Student: Which surface does this minibinder cover? Its target is the bacterial UPF0303 protein Krad_4062.

Target sequence: MDTDDLLARLTAEEADLVLDRFDEDDAWRLGSLLVQRARSRDLAVAVAIRRNGQRLFHAALPGSVADHDAWLQRKMNVVDRFGHASYLVGTRARRGGGEFDVDARVDPREFAAHGGAFPLRVRGVGVVGAVAVSGLPEADDHALVVEVLAEFLRG

Starting binder: NKRKKIFKKLKKLVKKAEKKSERIKRLWKRFKKYRKKFEKYFKKGEMSRGQGASFILSLHNSFKYAFRKAGLPFDLTLKEFKELFGEYGKLLR

Here is the predicted structure of the unmutated complex.
Amino acid sequence: MDTDDLLARLTAEEADLVLDRFDEDDAWRLGSLLVQRARSRDLAVAVAIRRNGQRLFHAALPGSVADHDAWLQRKMNVVDRFGHASYLVGTRARRGGGEFDVDARVDPREFAAHGGAFPLRVRGVGVVGAVAVSGLPEADDHALVVEVLAEFLRG
Amino acid sequence: NKRKKIFKKLKKLVKKAEKKSERIKRLWKRFKKYRKKFEKYFKKGEMSRGQGASFILSLHNSFKYAFRKAGLPFDLTLKEFKELFGEYGKLLR
């Protein structure tokens, strides 16, 4: 898949996966579904949901490591700062031939523009937070989040 | 060589255990796929070096967890396990 095709797909995902609300009960349901899906596949990942600066959900699955927590925060910080999925932000930077942290003037210890964090966008409000997975290659982290969020919206 | 001997050691452990644990069987399949793709992840930018180090550690932890849950010993050390990734094993400490 070339970079332009990937960017088009990522943009379409953000336009499609929009919430009508996102409260604490929604965070528990989405986080639980994400954990359930990752566990059914024996994935060694960590999962987090954050809204308006508040941690609403966090789970570390067997095999995950402490560094995954740091990656979760850095990826979610990209969503909070730039209003887009960390995969989309990182892909844009790479297409331009630059380095994300230099071009965006951010501290790389606090920001990571790699796939795995996705905006919680509420219709009529905007981005209120992020849902994230860390522990797989970036495309796989991103795909898991998107798959589960899409399922969450259907039911 | 050393890497081949370690791989055979891991395979032997898994083959003895997989009848008792579907988790070990699935982990073995996933491990083989990721190990073959490991260099590609870096060349495509799908993994940073820090992510790679954590990924290797996470795979080793997954084997330790799976064998423990099955009630079976797992005596392949992290030092030995790192050898299965060649030069990328040095991404860890």

Tutor: It covers a patch of helices and loops. The binder's second helix runs past the target's Arg41, Asp42 and Leu43 to Pro137, and the following loop meets the target's Glu138. The third helix lies against the target's Pro62, Gly63, Val65, Asp67 and Trp71. All structures and binding effects here are computed, and none has been tested by experiment.

Student: Tell me whether Glu46His + His60Tyr leaves predicted binding better or worse than in the starting design.

Tutor: Better, and this mutant becomes the current lead. The binder's Glu46, in the loop, rests against the target's Glu138 and shares a backbone hydrogen bond with it. His46 also rests there and hydrogen bonds to Glu138, without putting two negative charges together. The backbone of the binder's Gly45 gains hydrogen bonds to the target's Arg94 and His114. Position 60, in the third helix, has no lasting target contact with either residue. The contacts point to His46, but this pair cannot apportion the credit.

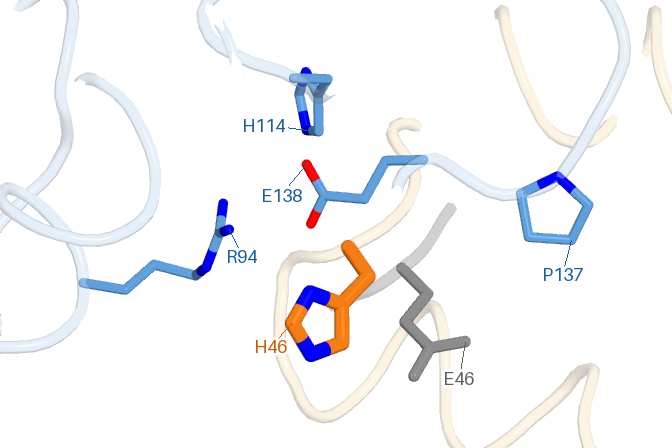
Glu46His is shown with the old side chain in gray, the new one in orange, and the target's Arg94, His114, Pro137 and Glu138 in blue. The close-ups each come from a single predicted structure, whose polar contacts are dashed; the discussion ignores those that don't recur across predictions.

Student: Is Tyr34Trp + His46Phe predicted to bind worse than the current lead?

Tutor: Yes, far worse. In the lead, the binder's Tyr34, in the second helix, lies against the target's Pro137 and hydrogen bonds to Asp140, while His46 bonds to the target's Glu138. Tryptophan is bulkier and lacks the hydroxyl, and phenylalanine's side chain cannot hydrogen bond. The mutant has no reliable modelled placement, so I cannot describe new contacts or blame either edit alone.

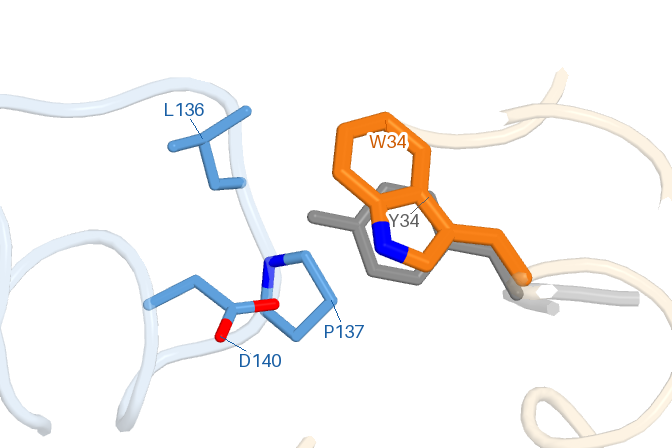
Tyr34Trp is shown with the target's Leu136, Pro137 and Asp140.

Student: Is it correct to say that Gln51Glu outperforms the current lead in predicted binding?

Tutor: No, it underperforms. The binder's Gln51, in the third helix, sits against the target's Trp71 and His114. Glu51 keeps the Trp71 contact and gains a salt bridge to the target's Lys75, but loses its contact with His114, as does the backbone of the binder's Gly45. The salt bridge apparently does not repay those losses, or perhaps the cost of partly shielding a charge from water.

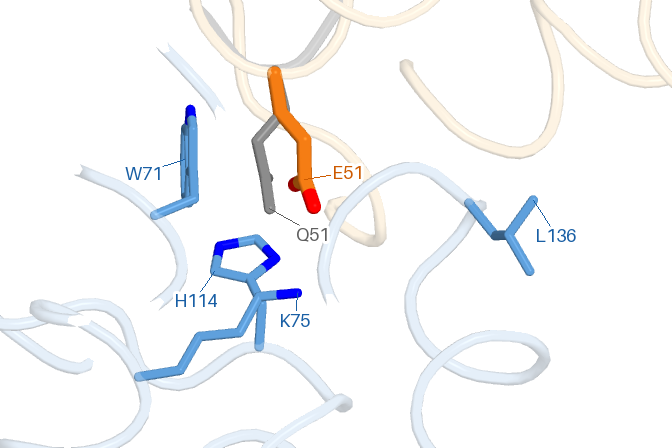
Gln51Glu is shown with the target's Trp71, Lys75, His114 and Leu136.

Student: Would you keep Arg30Lys + Lys44Ser or drop it?

Tutor: Drop it; predicted binding suffers. The binder's Arg30, in the second helix, hydrogen bonds to the backbone of the target's Arg41 and Asp42 and leans on Leu43. Lys30 retains only the Arg41 bond, plausibly because one amino group cannot span what arginine's broad tip can. At the end of that helix, Lys44 and Ser44 both just graze the target's Arg94, although the binder's Gly45 loses its bond to that residue. Either edit could contribute.

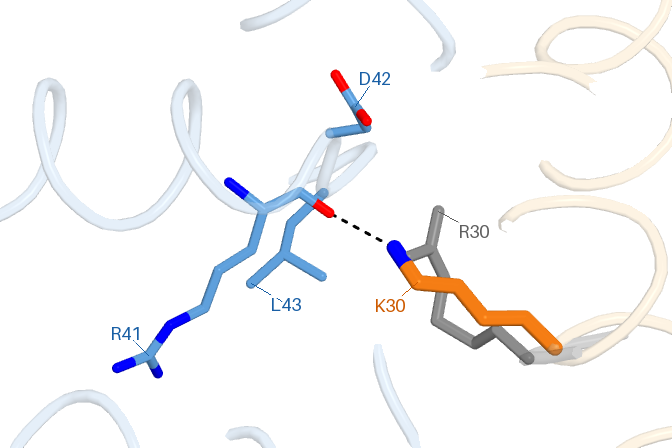
Arg30Lys is shown with the target's Arg41, Asp42 and Leu43.

Student: Does Tyr34Asn + Tyr65Leu favour binding or disfavour it?

Tutor: It is predicted to disfavour it strongly. The binder gives up Tyr34, which touches the target's Pro137 and Asp140, and Tyr65 in the third helix, which rests on the target's Pro62. Aromatic faces often fit well against proline rings, and asparagine is much shorter than tyrosine. No dependable arrangement of the complex emerges, however, and the two effects cannot be separated.

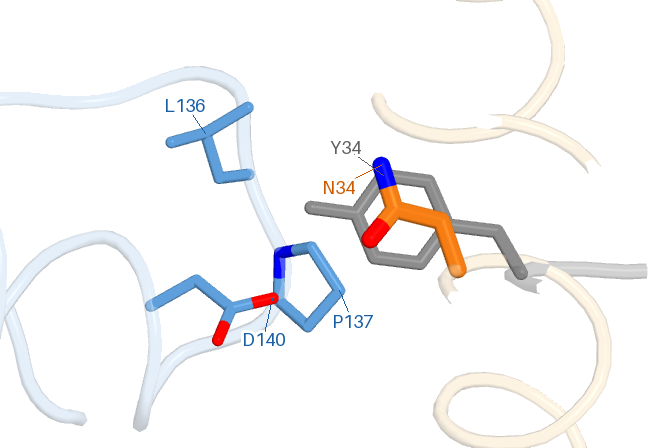
Tyr34Asn is shown with the target's Leu136, Pro137 and Asp140.

Student: Does Arg3Glu leave modelled binding better or worse?

Tutor: Better, so it joins His46 and Tyr60 in the current lead. Position 3 is in the binder's first helix, and neither residue makes a persistent target contact, so the contacts do not explain the gain. Glutamate near the start of a helix can stabilise it, especially in such a lysine-rich stretch, but that is conjecture here.

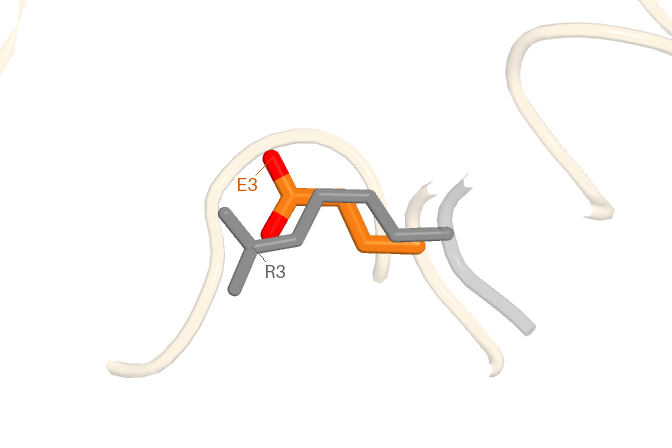
Arg3Glu is shown, with no target residue near enough to draw.

Student: Is Phe55Leu expected to bind worse than that new lead?

Tutor: No, better, and it is carried forward too. Both Phe55 and Leu55, in the binder's third helix, press against the target's Pro137. With leucine, the binder's Tyr34 also reaches the target's Leu136, and the binder's Lys33 forms a salt bridge with the target's Asp140. The binder's Ser58 loses its hydrogen bond to the backbone of the target's Gly63. The smaller hydrophobic side chain may let the second helix settle more snugly.

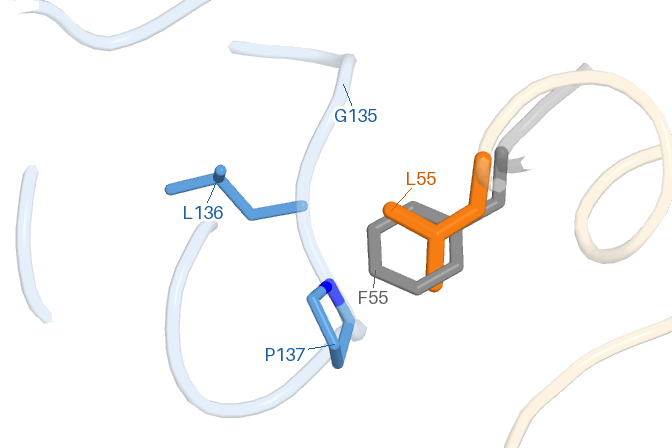
Phe55Leu is shown with the target's Gly135, Leu136 and Pro137.

Student: Am I correct that the predictions put Tyr34His ahead of the current lead?

Tutor: No, it falls far behind. The binder's His34 still touches the target's Pro137, but lacks tyrosine's contact with Leu136 and hydrogen bond to Asp140. The salt bridge from the binder's Lys33 goes too. The binder's Ser48 now meets the target's Trp71, and Ser58 regains its Gly63 bond, without making up the difference. This single edit suggests that a ring alone is insufficient, and that tyrosine's length and hydroxyl matter.

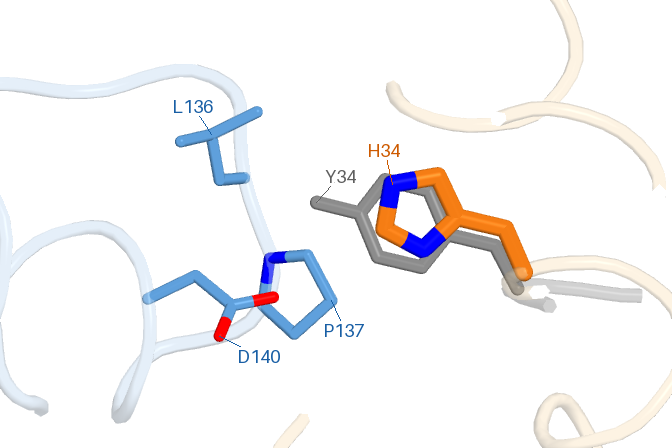
Tyr34His is shown with the target's Leu136, Pro137 and Asp140.

Student: Should Tyr65Ile be kept or dropped?

Tutor: Either would do; predicted binding hardly shifts, and the lead retains Tyr65. The binder's Ile65 lies on the target's Pro62 as tyrosine does. The binder's Ser48 picks up a contact with the target's Trp71, and the binder's Asn61 a hydrogen bond to the backbone of the target's Gly63, with no clear benefit. This spot seems to accept a nonpolar surface without needing an aromatic ring.

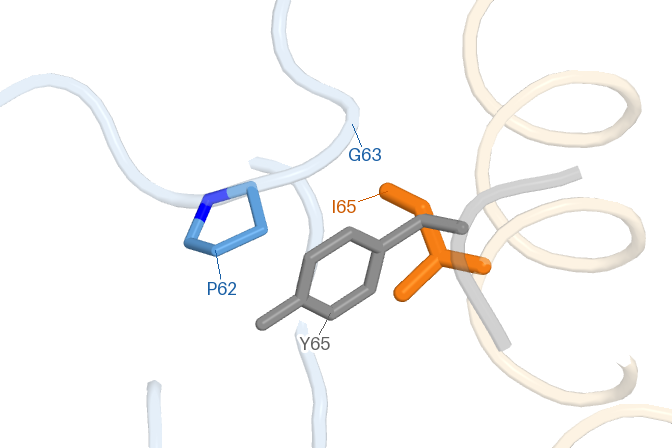
Tyr65Ile is shown with the target's Pro62 and Gly63.

Student: Do the predictions favour or disfavour Tyr65Lys?

Tutor: They disfavour it heavily. The binder's Tyr65 covers the target's Pro62, whereas with Lys65 the binder has no trustworthy position on the target. Since isoleucine is tolerated, losing the ring is unlikely to be the whole cause. A flexible, charged side chain is probably a poor partner for that nonpolar proline.

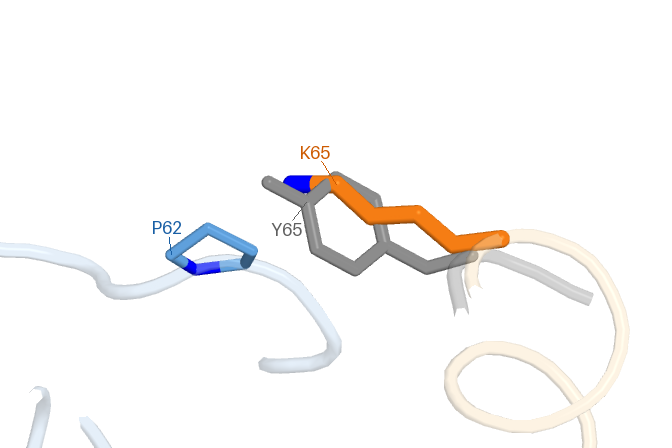
Tyr65Lys is shown with the target's Pro62.

Student: Tell me whether Glu22Arg makes predicted binding better or worse.

Tutor: Neither; it looks about equal, and the lead keeps Glu22. This position in the binder's second helix has no stable target contact with either charge. A turn away, the binder's Arg26 adds a hydrogen bond to the backbone of the target's Ser40, to little apparent effect.

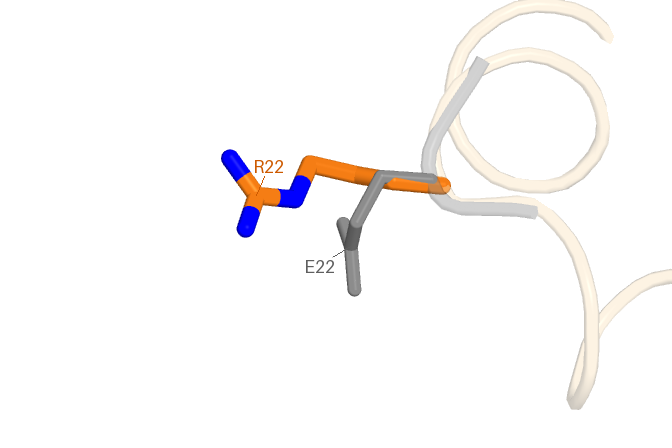
Glu22Arg is shown, with no target residue within drawing range.

Student: Is Arg26His + His46Thr going to bind worse in the model?

Tutor: Yes, much worse. The binder's Arg26 forms a salt bridge with the target's Asp42, which the shorter, usually neutral His26 reduces to a hydrogen bond. Thr46 touches the target's Glu138 but lacks histidine's hydrogen bond to it. Elsewhere, the binder's Gly45 loses the target's His114 and Asn61 loses the target's Gly63, while the binder's Met47 and Ser58 gain contacts with Pro137 and Gly63 respectively. Both edited sites give something up, so their shares of the decline are unclear.

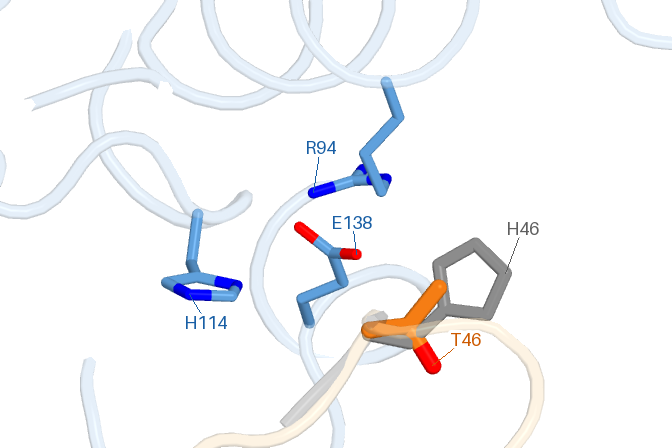
His46Thr is shown with the target's Arg94, His114 and Glu138.

Student: Is it correct that Arg26Lys + His46Asp is expected to outperform the current lead?

Tutor: No, it underperforms by a wide margin. The binder's Lys26 preserves the salt bridge to the target's Asp42 and adds a hydrogen bond to the backbone of the target's Ser40. Asp46 touches the target's Glu138 and shares a backbone hydrogen bond with it, but brings like charges close together. The binder's Gly45 loses both its target bonds, though Ser58 recovers its own. Repulsion at position 46 is the likelier culprit, but neither edit is isolated.

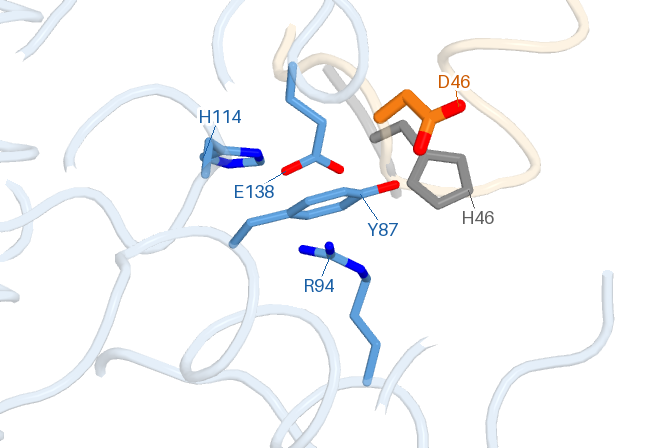
His46Asp is shown with the target's Tyr87, Arg94, His114 and Glu138.

Student: Would you keep or drop His46Glu, which restores the starting residue?

Tutor: Drop it; modelled binding weakens. The binder's Glu46 stays against the target's Glu138 but loses the hydrogen bond, and the binder's Gly45 no longer bonds to the target's His114. A new contact between the binder's Ser48 and the target's Trp71 does not compensate. Tyr60 is still present, so this comparison shows that histidine itself is preferred to glutamate, probably because it can donate a hydrogen bond to the neighbouring acid.

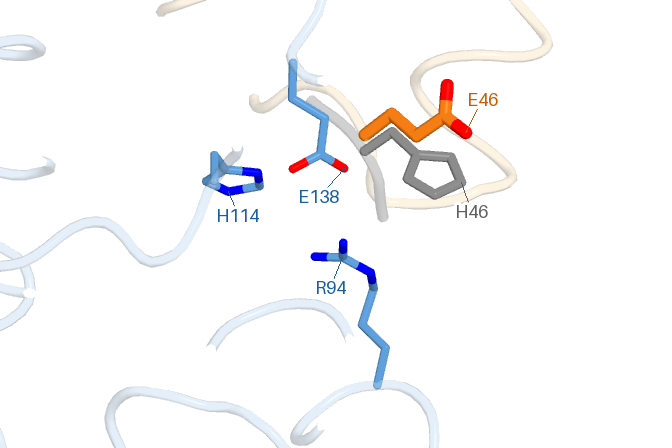
His46Glu is shown with the target's Arg94, His114 and Glu138.

Student: Does Gly45Val favour or disfavour binding?

Tutor: It greatly disfavours predicted binding. The binder's Gly45 bonds through its backbone to the target's Arg94 and His114, whereas Val45 holds no consistent target contact. The backbone of the binder's His46 takes over a bond to His114 and Ser48 meets the target's Trp71, but the Lys33 salt bridge to the target's Asp140 is lost. Glycine can adopt backbone angles that branched valine resists, so the loop may be forced out of shape.

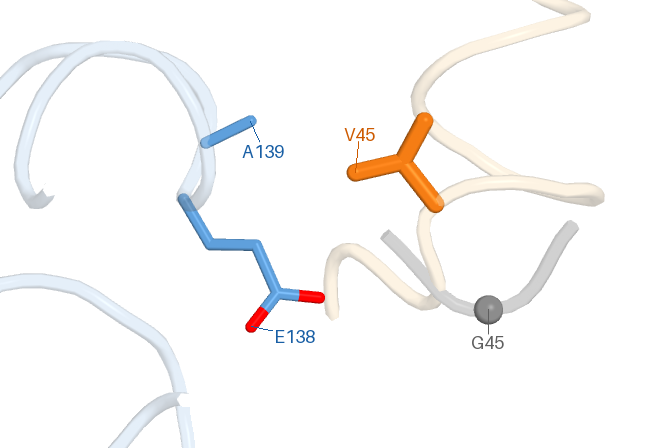
Gly45Val is shown near the target's Glu138 and Ala139, with the old binder overlaid on the new pose.

Student: Which design comes out best overall?

Tutor: The one carrying Arg3Glu + Glu46His + Phe55Leu + His60Tyr. It is predicted to bind far better than the starting design, and its interface is modelled with confidence.

Final binder: NKEKKIFKKLKKLVKKAEKKSERIKRLWKRFKKYRKKFEKYFKKGHMSRGQGASLILSLYNSFKYAFRKAGLPFDLTLKEFKELFGEYGKLLR

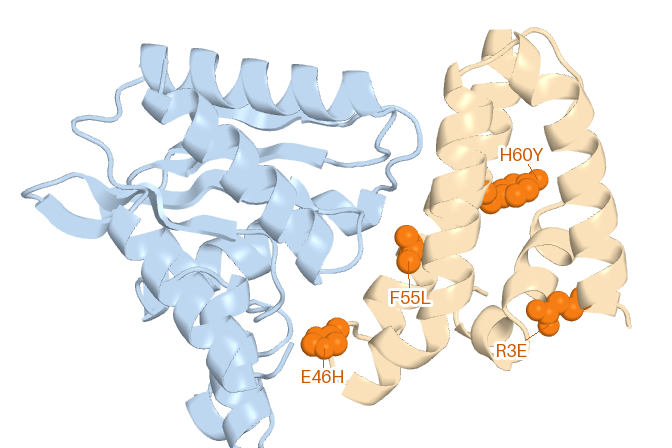
The whole final complex is shown with the target in pale blue, the binder in pale orange, and side chains that differ from the start as orange spheres.

Student: So what does this target want from a binder?

Tutor: Around the target's Leu136, Pro137 and Asp140, the predictions favour tyrosine at binder position 34 and leucine over phenylalanine at 55, with Tyr41 adding packing and Lys33 a salt bridge. In the binder's loop they favour glycine at 45, bonding to the target's Arg94 and His114, and histidine at 46, beside Glu138. Neutral glutamine suits binder position 51, against the target's Trp71 and His114, and tyrosine or isoleucine suits 65, over Pro62. The binder's Arg23, Arg26 and Arg30 engage the target's Asp42 region, and its Leu57 and Asn61 rest on the target's Val65 and Gly63, though none of these five is varied alone. Glutamate is preferred to arginine at binder position 3, for reasons the interface does not reveal.

The predictions argue against an acid at binder positions 46 or 51, lysine at 65, valine at 45, and replacing Tyr34, particularly with histidine.